The starting design is a helical minibinder of 64 residues that lays its first and third helices against a glutaredoxin domain-containing protein from Hemphillvirus. Every structure and effect described here comes from a computed prediction of the interface, and none is measured.

Target sequence: MKIIMYTKDKCPNCERAKFMLNYSPIPVELEIRNIESGKDAEKHENTLKNIIKSNSLPTLMVHNKLGTFEEEGDYYEALIGFDDNLGRLQEVLGL

Starting design: MDEIDEAFEEFLQFFYKHIDRKKGVNPEETEKKMREIYEEARNNPDGTLREFKRKMLLFIYSVL

In silico complex, binder last:
Amino acid sequence: MKIIMYTKDKCPNCERAKFMLNYSPIPVELEIRNIESGKDAEKHENTLKNIIKSNSLPTLMVHNKLGTFEEEGDYYEALIGFDDNLGRLQEVLGL
Amino acid sequence: MDEIDEAFEEFLQFFYKHIDRKKGVNPEETEKKMREIYEEARNNPDGTLREFKRKMLLFIYSVL
């Protein structure tokens, strides 16, 4: 399962999300998009704020053919914020 | 090295790294419960790493 995660450098909730995904019983291919560091930080921040319209980190893009967000022919649902979406994320991971 | 043992050590490190975010959590009692899950997994002849991770994730995120 592929998941895209929007993060920043000092983000305790991003660490909580990453740990859950890393120890998920279902294999997760995690792509990290940092909005503060790295050569693509400005691109990621623009996508997060202006396309996904999220003001919360982490924001997780979960591969879903019925999702409303499209990137390079793939469709995603957005889980904006960790605590608000903990139940949905657990459901996606089969927890 | 046993993968369950390695995973358990990482769950403990994660717990202690994030415990200061949650008031009212007793660290000694919570670790005791984590060890019970770990020991059940090690003593179960049908136990799997997948089921251990699942039970531990559900428990830890119910506390943190």

On binder helix 1, F11 rests against target F19 and Y23, and F14 against target R16 and F19. Binder E10 hydrogen-bonds to target Y23, while binder K17 forms a salt bridge with target E15. On helix 3, binder R54, L57 and L58 gather around target L95. Binder Y61 lies against target R16, M20 and F82 and hydrogen-bonds to the target backbone.

Is the A7G/R50E mutant worth pursuing? Not for binding, which is predicted to stay about the same. Glycine gives up binder A7's faint contact with target Y23, and glutamate leans on target P25 as binder R50 does, suggesting that this contact needs no positive charge. The starting sequence remains the working design, the one each new mutant is built on and compared with.

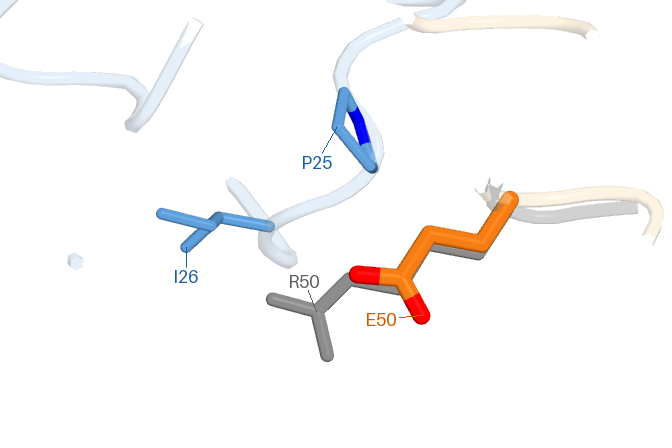
R50E beside target P25 and I26, with the old side chain gray, the new one orange and target residues blue. Dashes in these pictures mark polar contacts in a single prediction; the text follows the consensus of the predictions, so the two can differ.

How should the H18M mutant rank against the working design? About level in predicted binding. Binder H18 touches target R16, and the flexible, nonpolar methionine reaches target P12 as well. The added contact brings no clear benefit, so the substitution is not adopted here.

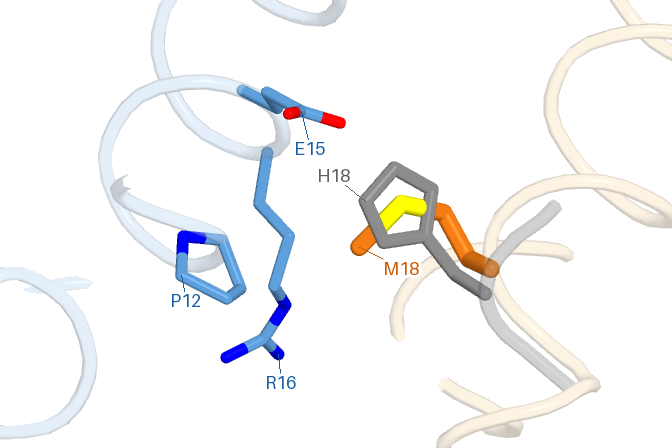
H18M with target P12, E15 and R16.

Is the N43A mutant better, worse or a tie? A predicted tie. Position 43 lies on binder helix 2, where neither asparagine nor alanine keeps in contact with the target, which probably explains the indifference. The working design keeps N43.

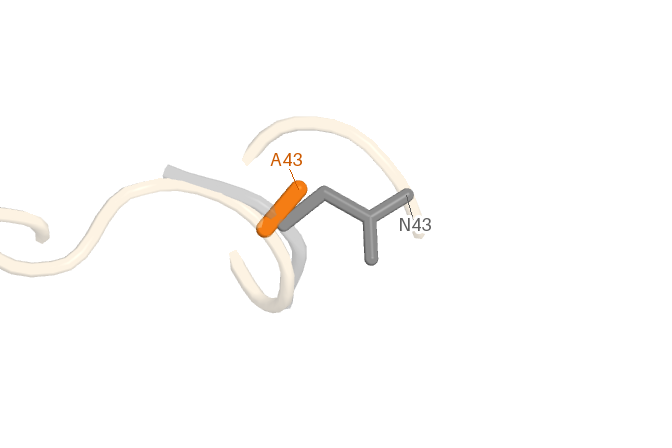
N43A, with no target residue near enough to draw.

What does E10P/H18M/R50E do to affinity for the target? It raises the predicted affinity, and this mutant becomes the working design. Proline at binder position 10 loses the hydrogen bond to target Y23 but still touches that residue. Binder M18 spans target P12 and R16, and binder E50 stays against target P25.

Elsewhere, binder K53 moves from target Y23 to P25, binder L57 lets go of target Y23, and binder R54 gains a hydrogen bond to the backbone of target G94. Since H18M and R50E appear in earlier ties, it is tempting to credit E10P, but it is not tested alone and the substitutions may act together.

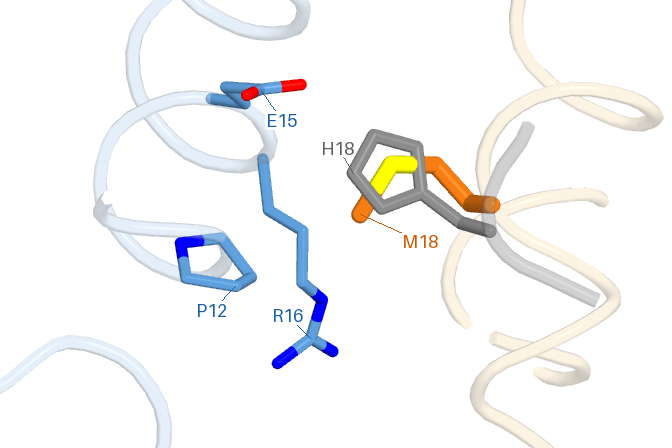
The H18M substitution of this mutant, near target P12, E15 and R16.

Is the K17Y/R54M/L64F mutant worth pursuing? No, it is predicted to bind far worse. In the working design, K17 pairs with target E15, R54 bonds to the backbone of target G94, and the backbone of L64, at the binder's tail, bonds to target R16. The mutant cannot be placed reliably, so its contacts are unknown. Removing the charged side chains may matter, as may the added bulk.

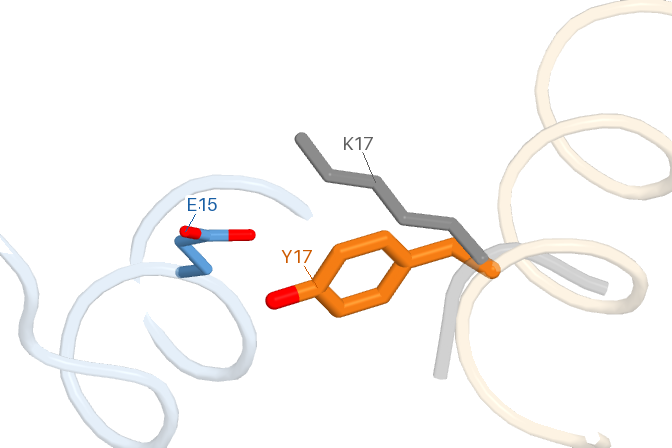
K17Y near target E15, overlaid on the earlier design's pose.

Where should the E50M mutant rank against the working design? Roughly level in modelled binding. Methionine on binder helix 3 meets target P25 just as glutamate does, another sign that charge matters little to this contact. The working design stays as it is.

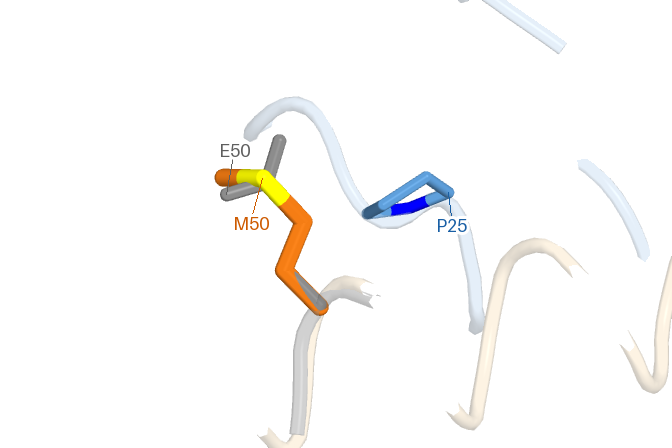
E50M next to target P25.

Which label fits the Y61D/L64W mutant: better, worse or tie? Worse, by a wide predicted margin, with no dependable placement on the target. Aspartate is short and charged, so it probably cannot replace binder Y61's packing against target R16, M20 and F82 or reach the same backbone atoms. Bulky tryptophan at binder position 64 could also contribute, and neither is kept.

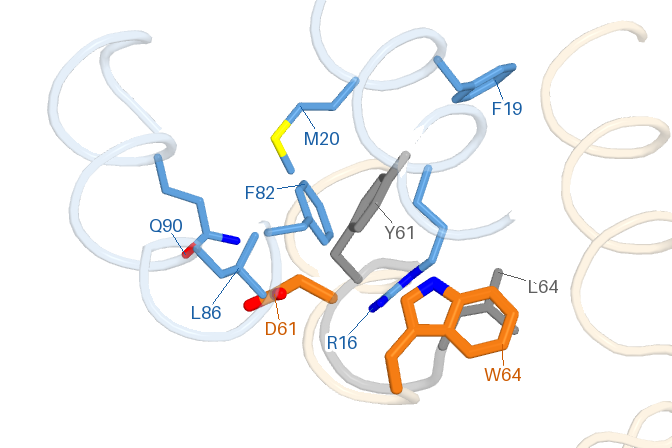
Y61D/L64W overlaid on the earlier design's pose, with target R16, F19, M20, F82, L86 and Q90.

What does M18Q/R21W/R54F do to affinity? It sharply reduces the predicted affinity and is set aside. Beforehand, binder M18 and R21 both touch target P12, and binder R54 meets target G94 and L95. Afterward, the binding arrangement is too uncertain to read. Rigid rings may fit poorly where flexible arginines lie, or glutamine may be too polar, but these effects cannot be separated.

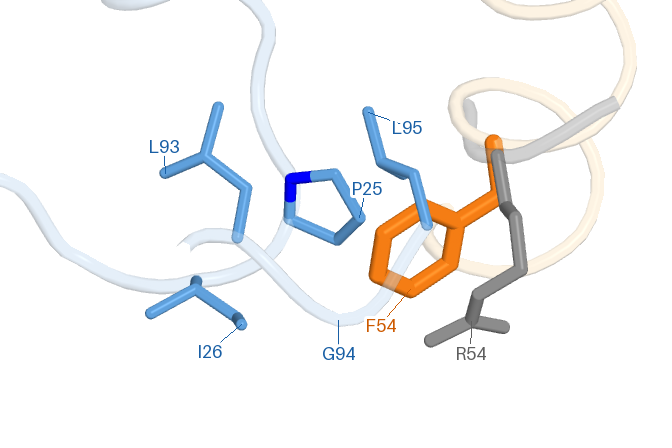
R54F among target P25, I26, L93, G94 and L95.

Is the F11Q/R21M mutant worth taking further? No, its computed binding is far worse, and it finds no convincing position on the target. Binder F11 covers target F19 and Y23, an aromatic patch that polar glutamine plausibly suits badly. Binder R21, which touches target P12, changes too, so the cause remains open.

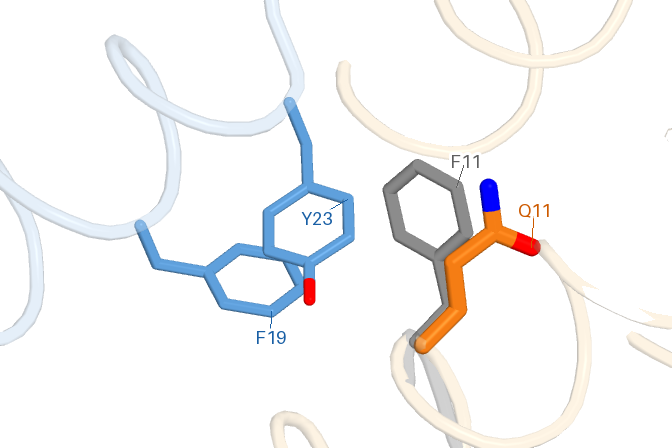
F11Q with target F19 and Y23, superimposed on the earlier design's pose.

How should the P10A mutant rank against the working design? Above it in predicted binding, so alanine is carried forward. Binder P10 touches target Y23, whereas A10 touches both target F19 and Y23. Alanine also restores the backbone NH that proline lacks, so a more regular helix 1 may help along with the added packing.

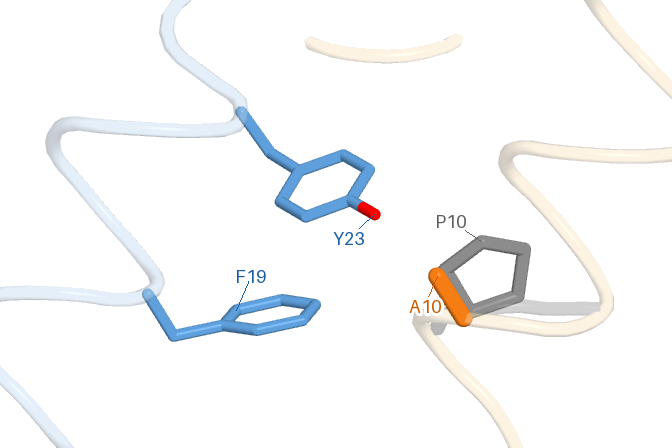
P10A beside target F19 and Y23.

Does the F14V mutant come out better, worse or tied? Far worse in the prediction. The ring of binder F14 extends from helix 1 onto target R16 and F19, and with valine there no trustworthy complex emerges. The short, branched side chain probably cannot span that surface. This substitution stands alone, so it points directly to the value of F14, which stays.

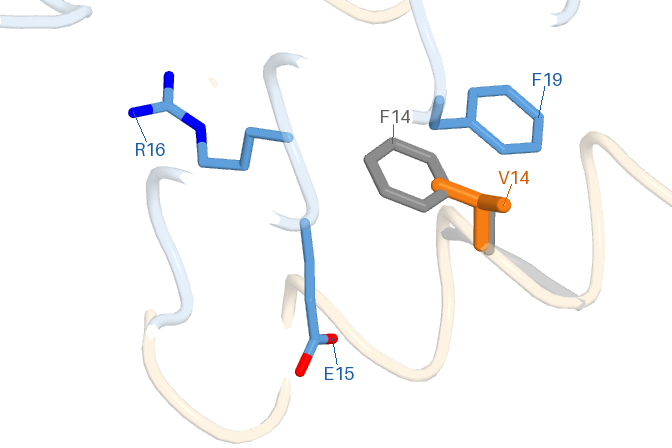
F14V set onto the earlier design's pose, with target E15, R16 and F19.

What does L57F do to affinity for the target? It greatly lowers the predicted affinity. Binder L57, on helix 3, sits against target L95, while the mutant has no reliable placement. Both side chains are hydrophobic, so the likely trouble is the size or flat shape of the ring. Leucine is retained.

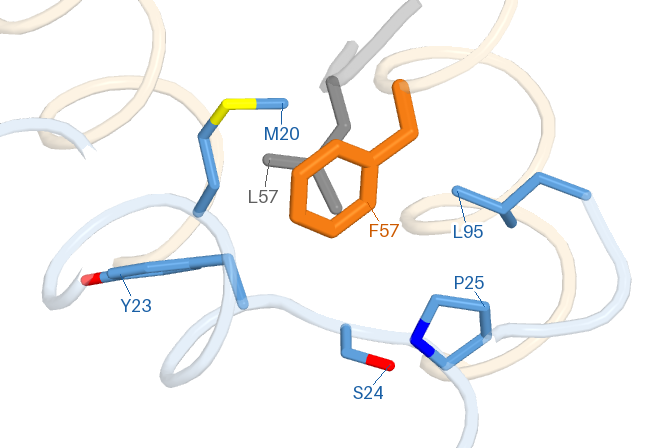
L57F among target M20, Y23, S24, P25 and L95.

Is the R21E/Y61F mutant worth pursuing for binding? No, it is predicted to bind worse. Binder E21 still touches target P12, and binder F61 keeps the ring contacts with target R16, M20 and F82. Without the tyrosine hydroxyl, however, the hydrogen bonds to the backbone of target R16 and M20 disappear. That is a plausible cause, though the charge reversal at binder position 21 may share in it.

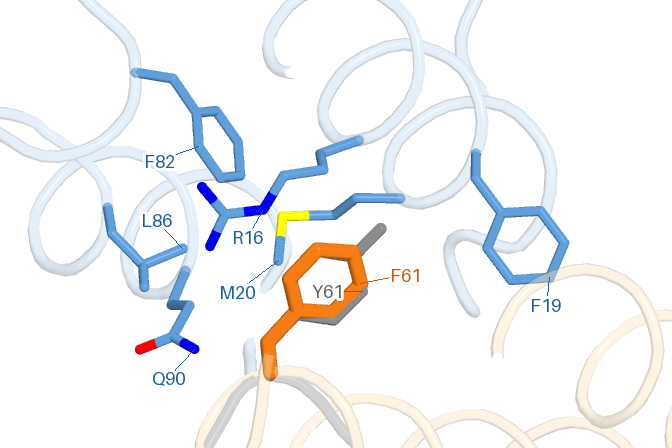
Y61F with target R16, F19, M20, F82, L86 and Q90.

Where does the R42K/E50P mutant rank against the working design? Above it in computed binding, and both substitutions are carried forward. Binder position 42, on helix 2, has no lasting target contact before or after. Binder P50 keeps the contact with target P25, while binder R54 loses its hydrogen bond to target G94. These contacts do not explain the gain, and neither substitution can be credited alone.

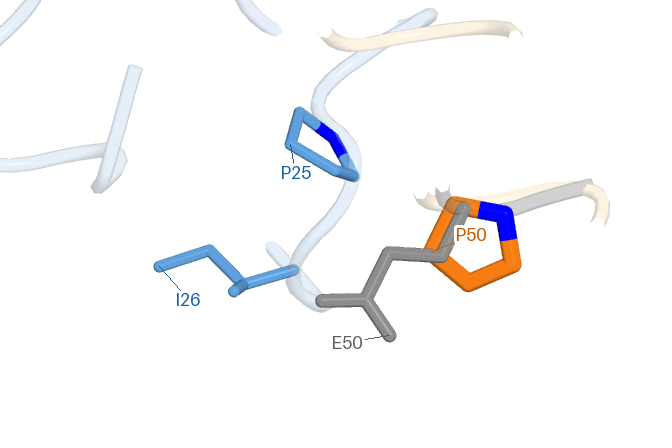
E50P near target P25 and I26.

Is the D2S mutant better, worse or a tie? The prediction is a tie. Neither aspartate nor serine in the binder's opening loop engages the target steadily, so removing this charge seems to matter little. The working design keeps D2.

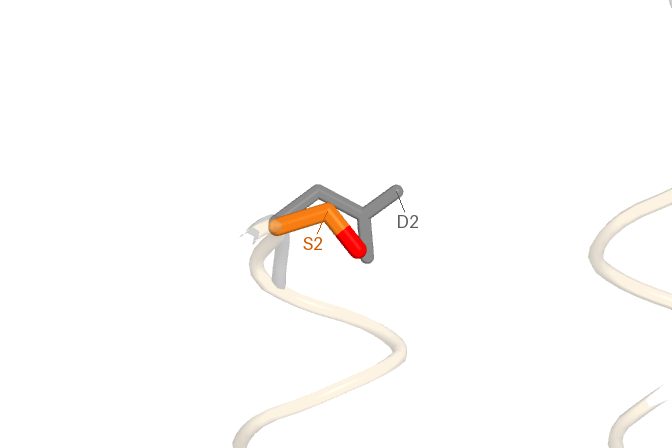
D2S, with no target residue within drawing range.

What does D46N do to affinity? It leaves the expected affinity about where it is. Binder position 46 lies in the loop before helix 3, where neither the acid nor its neutral amide makes a persistent target contact. The substitution is not kept.

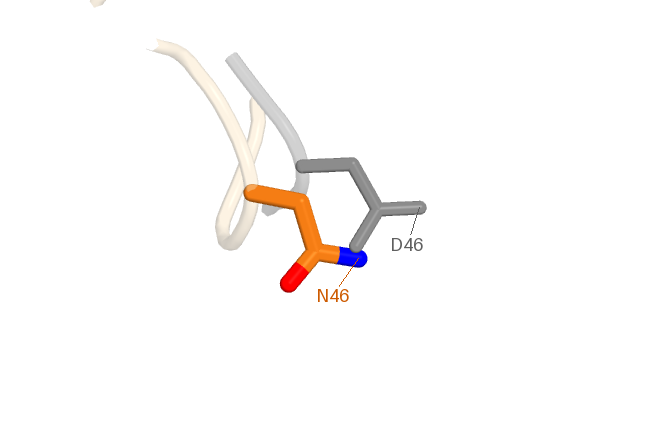
D46N, with no target residue close enough to show.

Is R21E/Y61F worth pursuing now that the working design carries K42 and P50? No, it is again predicted to bind worse. Binder E21 and F61 preserve the packing of the residues they replace, but the hydrogen bonds from position 61 to the target backbone are lost. Binder L57 gains a contact with target F19, which apparently does not compensate.

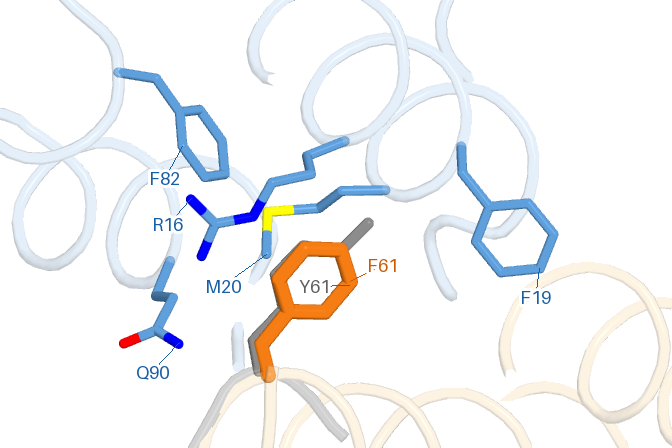
Y61F with target R16, F19, M20, F82 and Q90.

How should the F11V mutant rank against the working design? Above it in predicted binding, so valine is adopted. Binder V11 still touches target F19 and Y23, but its neighbors trade contacts. Binder A10 leaves both rings, binder A7 and M56 come against target Y23, and the backbone of binder A7 hydrogen-bonds to it. A smaller nonpolar side chain may give that tyrosine room to settle between the binder's helices.

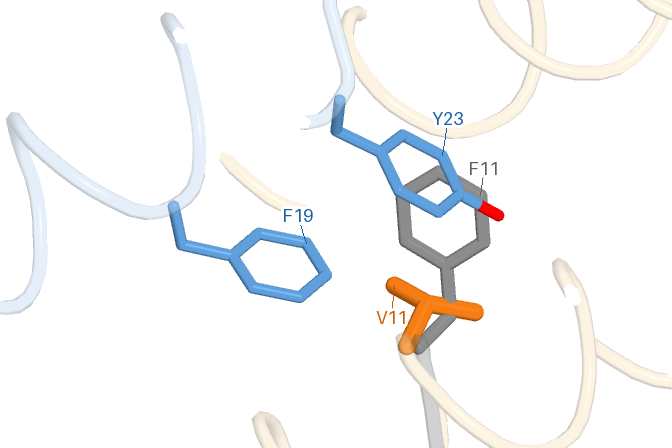
F11V beside target F19 and Y23.

This mutant is the best design overall, with predicted binding far better than that of the starting design and a confidently modelled interface. It differs from the start by E10A/F11V/H18M/R42K/R50P.

Final design: MDEIDEAFEAVLQFFYKMIDRKKGVNPEETEKKMREIYEEAKNNPDGTLPEFKRKMLLFIYSVL

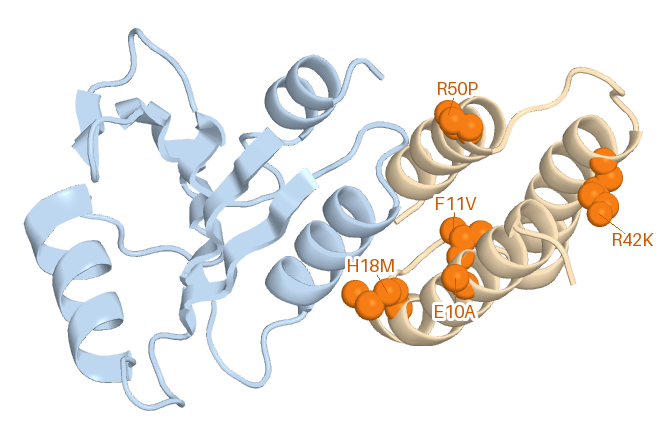
The whole final complex, with the target pale blue, the binder pale orange and side chains that differ from the start as orange spheres.

Against this target, the predictions favor a closely fitted, largely nonpolar face supported by well-placed polar contacts. They favor phenylalanine at binder position 14 across target R16 and F19, leucine at binder position 57 against target Y23 and L95, and compact valine at binder position 11 beside target F19 and Y23, with alanine preferred to proline next door at 10. Tyrosine appears preferable at binder position 61, where it supplies both ring packing and hydrogen bonds to the target backbone, although that evidence comes from paired substitutions.

More tentatively, the predictions support keeping binder K17 opposite target E15 and binder R54 against target L95. Binder position 50 touches target P25 with varied side chains, and the substitutions tried at binder positions 2, 43 and 46 make little difference. The changes most clearly disfavored are shrinking binder F14 to valine and enlarging binder L57 to phenylalanine. The combined mutants also argue for caution with a polar residue at binder position 11, a charge at 61, or new aromatic rings at 17, 21, 54 and 64.